Researcher: The target is the two-component-system connector protein YcgZ from Pantoea, possibly one domain of it: MQIKIFSIKPSGNGQLFLKKQALISEKEALGSLVTEILTNGKPLSRKTLCLEVLNKLDGNEDVNEKMIYNSIFKKLLGG

The starting binder is a nanobody: QVQLVESGGGVVQAGGSLRLSCAASGSLSDNALVAWYRQAPGNVRRLVAAISLRNGITNYEDSVRGRFTISRDNAENTVSLQMNSLKPEDTAIYYCNVMIFPEDSDRIIESWGQGTQVTVSS

Predicted starting complex, target first:
Amino acid sequence: MQIKIFSIKPSGNGQLFLKKQALISEKEALGSLVTEILTNGKPLSRKTLCLEVLNKLDGNEDVNEKMIYNSIFKKLLGG
Amino acid sequence: QVQLVESGGGVVQAGGSLRLSCAASGSLSDNALVAWYRQAPGNVRRLVAAISLRNGITNYEDSVRGRFTISRDNAENTVSLQMNSLKPEDTAIYYCNVMIFPEDSDRIIESWGQGTQVTVSS
């Protein structure tokens, strides 16, 4: 079943919606990483963020999670 | 301390290929992340591609996806960047970077190569 919201046509509107959803999911994932680091008593740093992202990616077969964490990783590496 | 030497740069026609190599002077641990960055004239140094030596996870800048491939060569101390379908916009100095995440420290140990020039002519 395909869900369309107010669009019979434009991939443009759908592309904007998907980009907005991806940004929300990335922000939520980053917030979760930060919260996990801090509640585990670790300092918040580029190192701890990179290591936590690599831990989330290790053995992960969920395409959506991999996309989100790879996007975060790219930003941490300066991409 | 890890010393890095890049090689494989040069001048190539648009549409051509080059293979860059980054050789490390010592053994790289599985806790290392190896990346290629590039810096075009008048621009900041930007990420091109990265590979985690722990689990082989790769990451690519959007403008190079499908054209460039980062890989660990059979010699475990070498990481390569295969660059296909080169464009004039790929002209830059390419730098190898290694980040090591020591388990007994909260520091990142980072090393940079000296850079290798890639020039893509029309």
């Amino acid at each position: 079943m395909q869900i369309k919201i107010f669009s019979i046509k434009p991939s443009g509107n759908g592309q904007l919606f998907l980009k907005k959803q991806a940004l929300i999911s990335e922000k939520e994932a980053l917030g979760s990483l930060v919260t996990e680091i801090l509640t585990n008593g670790k300092p918040l740093s580029r190192k701890t963020l990179c290591l936590e992202v690599l831990n989330k990616l290790d053995g992960n077969e969920d395409v959506n999670e991999k996309m989100i964490y790879n996007s975060i990783f790219k930003k941490l590496l300066g991409g | 301390q890890v010393q890095l030497v890049e090689s494989g740069g040069g001048v190539v026609q648009a549409g051509g290929s080059l293979r860059l190599s980054c050789a490390a002077s010592g053994s790289l641990s599985d806790n290392a992340l190896v990346a290629w960055y590039r810096q075009a004239p008048g621009n900041v140094r930007r990420l091109v591609a990265a590979i985690s030596l722990r689990n082989g996870i790769t990451n690519y800048e959007d403008s190079v996806r499908g054209r460039f491939t980062i890989s660990r060569d059979n010699a475990e101390n070498t990481v390569s960047l295969q660059m296909n379908s080169l464009k004039p916009e790929d002209t830059a100095i390419y730098y190898c970077n290694v980040m090591i995440f020591p388990e007994d420290s909260d520091r990142i140990i980072e090393s940079w190569g000296q850079g290798t020039q890639v020039t893509v002519s029309s």

Where do they meet?

Modeller: All structures and binding outcomes here are computed predictions, not measurements. Numbering runs sequentially along each chain, without an antibody scheme.

The site is mostly helical. The binder's CDR1 rests on target Phe73 and Leu77, CDR2 reaches Leu57, Asp58 and Asn70, and CDR3 covers Arg46, Lys47, Cys50 and Leu51. The framework also engages target Lys74 and Leu77.

Researcher: What happens in the first round, with L33R?

Modeller: Binder Leu33 lies against target Phe73 and Leu77. The mutation is expected to reduce affinity, so the start remains the running best. The variant cannot be placed reliably, perhaps because a charge suits this hydrophobic patch poorly.

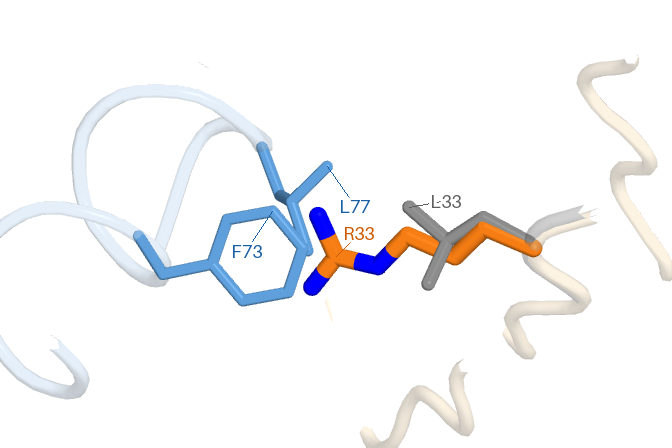
L33R overlaid on the earlier pose, with the old side chain gray, the new one orange, and target Phe73 and Leu77 blue. Throughout, dashed lines are the polar contacts of just the one model drawn; the discussion ignores those that don't recur across predictions.

Researcher: And S105R, in CDR3?

Modeller: Binder Ser105 makes a backbone hydrogen bond to target Lys47. Arginine is expected to enhance affinity and is carried forward. It only grazes target Leu51, but binder Ile108 gains packing on target Thr48, and binder Glu110 on Lys47, so the benefit may be indirect.

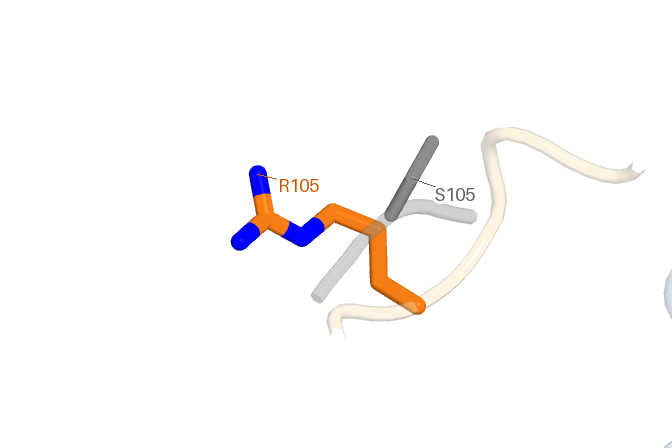
S105R, with no target residue close enough to draw.

Researcher: What about L33V/R105S/R107G?

Modeller: Binder Leu33 touches target Phe73 and Leu77, Arg105 brushes target Leu51, and Arg107 has no steady partner. Predicted affinity is about unchanged, and the running best stays. Valine keeps both hydrophobic contacts, serine regains its backbone bond to target Lys47, and glycine skims that lysine. Gains and losses may cancel.

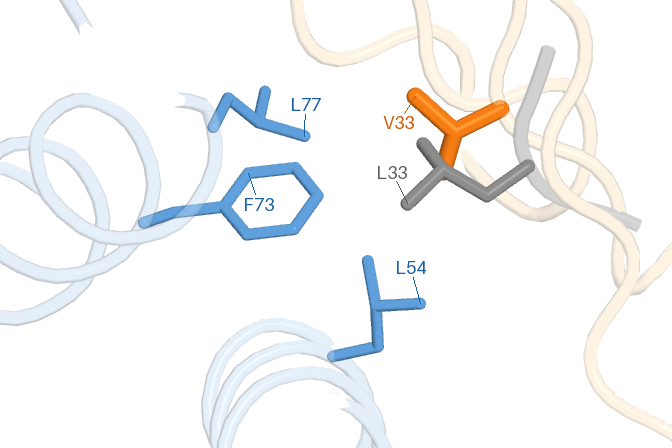
L33V beside target Leu54, Phe73 and Leu77.

Researcher: How does L33V/N55I/E103P fare?

Modeller: Binder Leu33 sits on the same patch, Asn55 lightly touches target Leu54, Leu57 and Asp58, and Glu103 has no lasting contact. This combination is expected to enhance affinity and becomes the running best. Ile55 packs against target Leu57 and Asp58, Val33 retains Phe73, and Pro103 stays free. Better CDR2 packing is a plausible cause, though this round cannot separate the mutations.

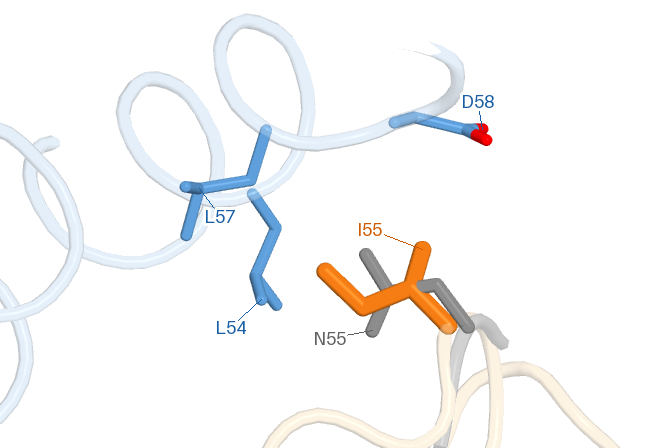
N55I beside target Leu54, Leu57 and Asp58.

Researcher: What does N59R do?

Modeller: Binder Asn59, in CDR2, hydrogen-bonds to target Asn70 and leans on Lys74. Replacing it is expected to reduce affinity greatly. The nanobody adopts a different pose, with Arg59 bonding to the backbone of target Leu51 and contacting Leu54 and Asn55. A long cation probably fits badly beside Lys74.

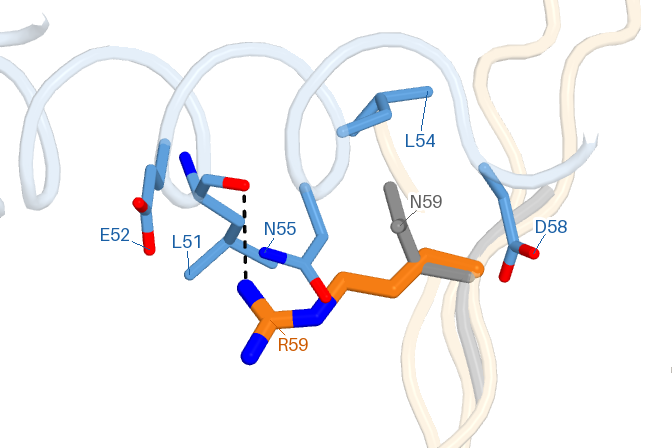
N59R with target Leu51, Glu52, Leu54, Asn55 and Asp58.

Researcher: And V33E/R54Y/D106Q?

Modeller: Binder Val33 touches target Phe73, while Asp106 has no steady contact. Binder Arg54 packs against target Leu54 and Asp58, hydrogen-bonds to Asn55 and the Leu54 backbone, and forms a salt bridge with Asp58. The set is expected to reduce affinity sharply.

Glu33 pairs with target Arg46, Tyr54 hydrogen-bonds to Asp58, and Gln106 brushes Leu51. The pose shifts, and the framework loses target Leu77 and Gly79. Either the charge at binder position 33 or the missing arginine could be responsible.

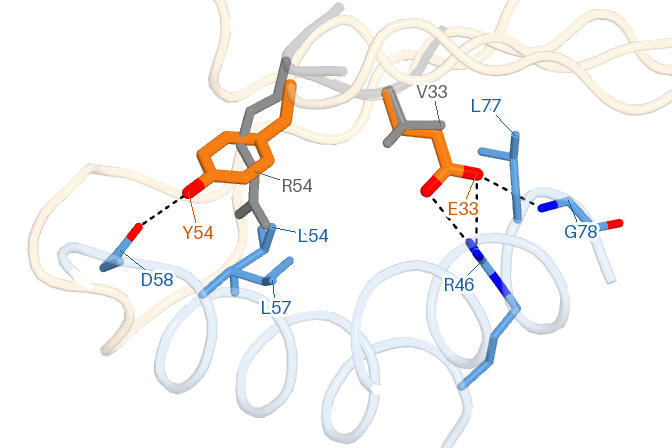
R54Y and V33E with target Arg46, Leu54, Leu57, Asp58, Leu77 and Gly78.

Researcher: What comes of I55R?

Modeller: Binder Ile55 rests on target Leu57 and Asp58. Arginine here is expected to reduce affinity by a wide margin. It gains a salt bridge to Asp58 but gives up the packing, and neighbouring binder Arg54 loses its bond to target Asn55. The new charge pair apparently cannot repay that disruption.

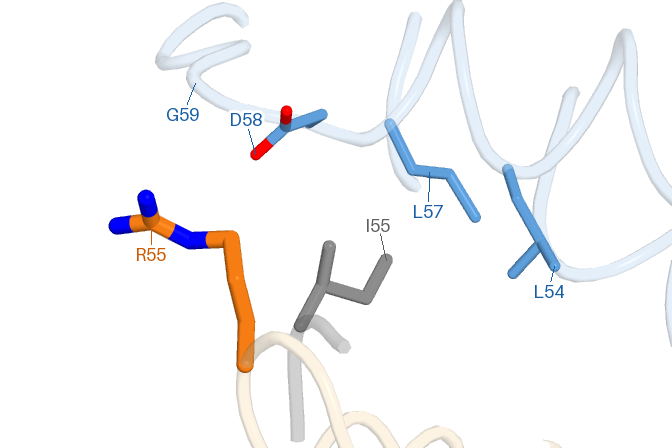
I55R near target Leu54, Leu57, Asp58 and Gly59.

Researcher: And R54H?

Modeller: Binder Arg54 holds target Leu54, Asn55 and Asp58. Histidine is expected to reduce affinity. It makes only a hydrogen bond to Asp58, probably because a shorter, mostly neutral side chain cannot reproduce arginine's network.

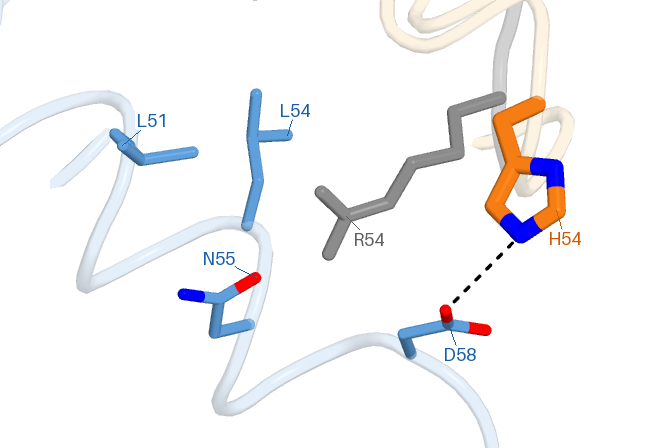
R54H near target Leu51, Leu54, Asn55 and Asp58.

Researcher: What about R54Y/I57T/I108L?

Modeller: Alongside that Arg54 network, binder Ile57 contacts target Leu57 and Asn70, and binder Ile108 contacts Lys47 and Thr48. Together the mutations are expected to reduce affinity severely. Tyr54 and Thr57 scarcely reach the target, while Leu108 lies against its Arg46 and Lys47. A loosened CDR2 seems the likeliest explanation.

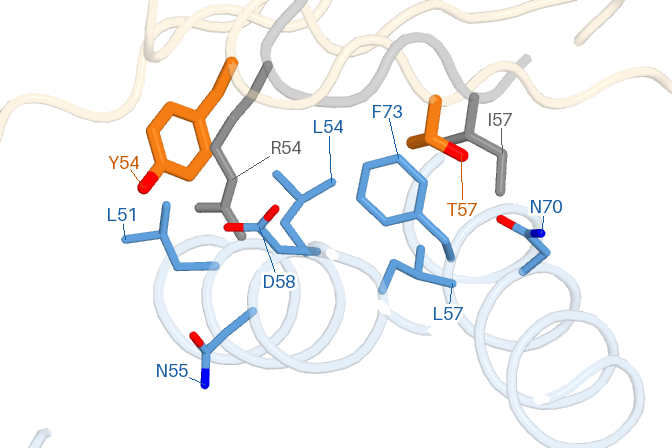
R54Y and I57T with target residues including Leu54, Leu57, Asp58 and Asn70.

Researcher: What does the reversion I55N show?

Modeller: Binder Ile55 packs against target Leu57 and Asp58. Restoring asparagine is expected to reduce affinity. Only glancing contacts remain there, and binder Ile57 loses target Asn70. This isolates isoleucine's contribution and suggests that its packing matters.

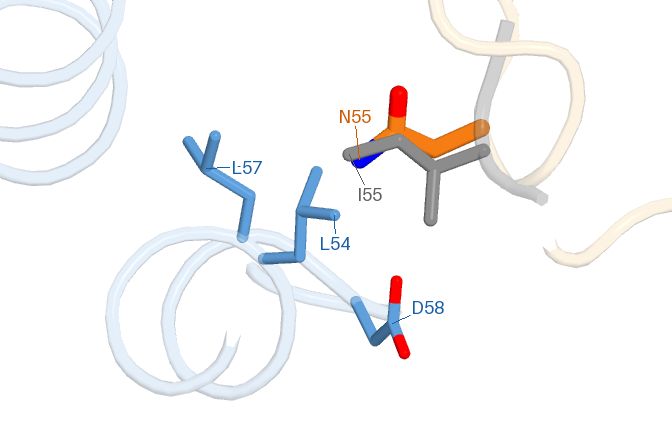
I55N beside target Leu54, Leu57 and Asp58.

Researcher: And R54A?

Modeller: This removes the binder side chain spanning target Leu54, Asn55 and Asp58, and is expected to reduce affinity drastically. No dependable pose emerges, consistent with Arg54 acting as an anchor.

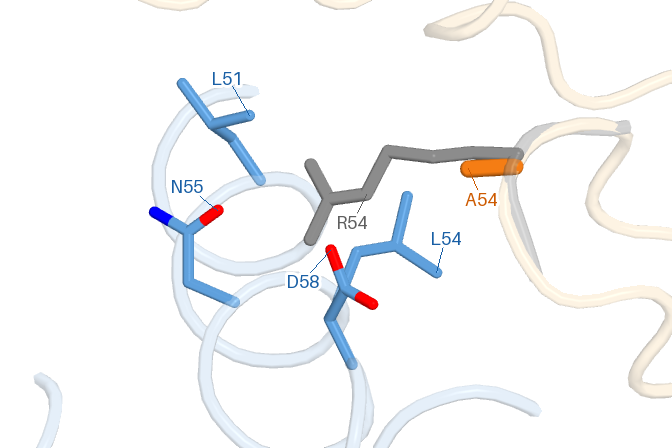
R54A overlaid on the earlier pose, with target Leu51, Leu54, Asn55 and Asp58.

Researcher: How about D106I?

Modeller: Binder Asp106, in CDR3, has no steady partner in the running best. Expected affinity stays about level, and the mutation is not kept. Isoleucine finds no partner either, which may explain the indifference.

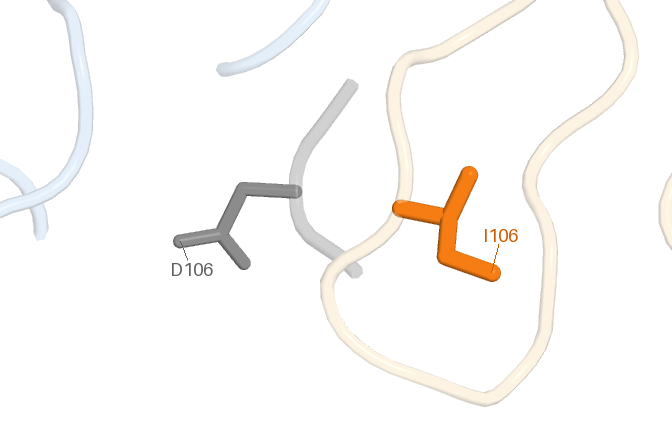
D106I, with no target residue within drawing distance.

Researcher: And I55W/I57L/D106Y?

Modeller: Both binder isoleucines touch target Leu57, with Ile55 also on Asp58 and Ile57 on Asn70; binder Asp106 is free. The trio is expected to reduce affinity. Trp55 covers target Leu54, Leu57 and Asp58, but the new leucine misses Asn70 and Tyr106 stays unengaged. Binder Arg54 loses packing and a hydrogen bond, possibly crowded by tryptophan.

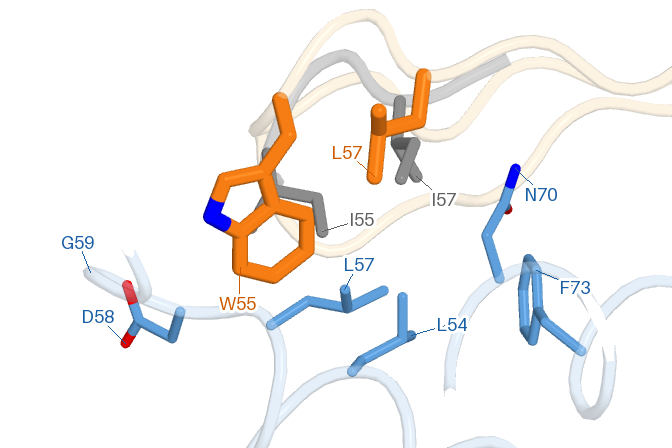
I55W and I57L with target residues including Leu54, Leu57, Asp58 and Asn70.

Researcher: What happens with I109D?

Modeller: Binder Ile109, in CDR3, makes no persistent target contact. Aspartate is expected to enhance affinity and joins the running best. It makes none either. Elsewhere, binder Val33 and Met99 gain target Leu77, and binder Asn59 bonds to the Asn70 backbone, while some other packing is lost. The effect may be indirect; the contacts do not settle it.

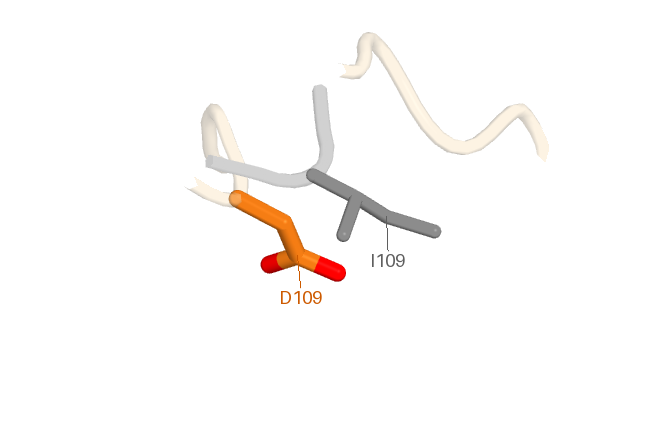
I109D, with no target residue near enough to show.

Researcher: And I55Q/T58I/R105S?

Modeller: Binder Ile55 now covers target Leu54, Leu57 and Asp58, while binder Thr58 and Arg105 make backbone bonds to Asn70 and Lys47, respectively. These mutations are expected to reduce affinity. Gln55 loses target Leu57, Ile58 merely brushes Asn70, and Ser105 keeps the backbone bond. The CDR2 losses may matter most, though no mutation is isolated.

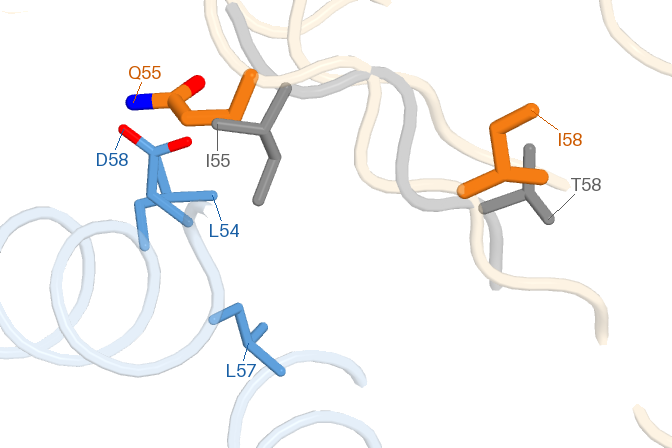
I55Q and T58I with target Leu54, Leu57 and Asp58.

Researcher: What about D106G?

Modeller: In this running best, binder Asp106 rests against target Pro43. Glycine is expected to reduce affinity. That contact disappears, and binder Val33 loses target Leu77. Since isoleucine is tolerated here in the earlier background, extra loop flexibility may matter more than lost charge.

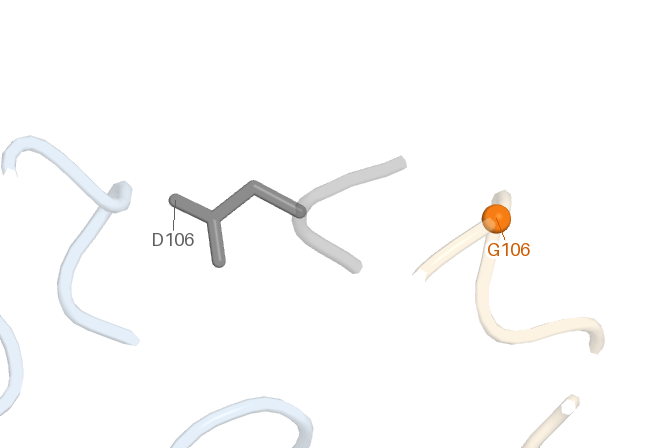
D106G, with no target residue close enough to appear.

Researcher: Which design is best overall?

Modeller: The one carrying L33V/N55I/E103P/S105R/I109D, a set expected to enhance affinity greatly over the start, with a confidently predicted interface: QVQLVESGGGVVQAGGSLRLSCAASGSLSDNAVVAWYRQAPGNVRRLVAAISLRIGITNYEDSVRGRFTISRDNAENTVSLQMNSLKPEDTAIYYCNVMIFPPDRDRIDESWGQGTQVTVSS

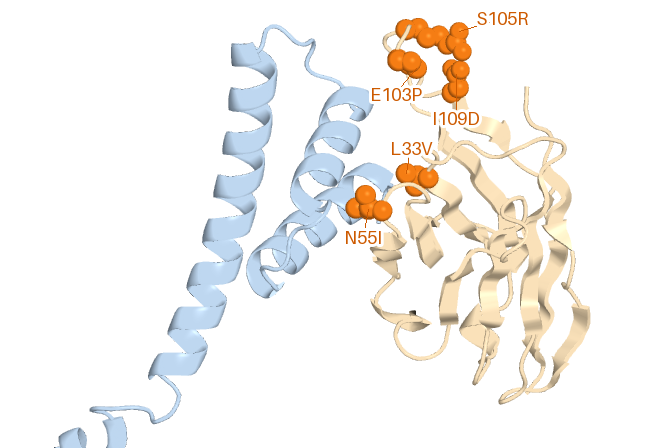
The final complex, with the target pale blue, the binder pale orange and the mutated side chains as orange spheres.

Researcher: What does this target want from a binder?

Modeller: The predictions favor a closely fitted CDR2. That means Arg54 against target Leu54 and Asn55, medium-sized hydrophobic Ile55 and Ile57 around target Leu57, and compact, polar Asn59 bonding to target Asn70.

They also favor valine or leucine at binder position 33, facing target Phe73 and Leu77. In the framework, Tyr37 and Leu47 hold target Leu77, while Tyr60 and Asp62 engage Lys74. CDR3 lays Phe101 and Ile108 around target Lys47 and pairs Glu110 with Arg46, and it does better with Arg105 and Asp109, probably indirectly.

In the binder, the predictions argue against charge at position 33, arginine at 55 or 59, replacing Arg54, and glycine at 106. A new salt bridge appears to be a poor trade when it costs existing packing and hydrogen bonds.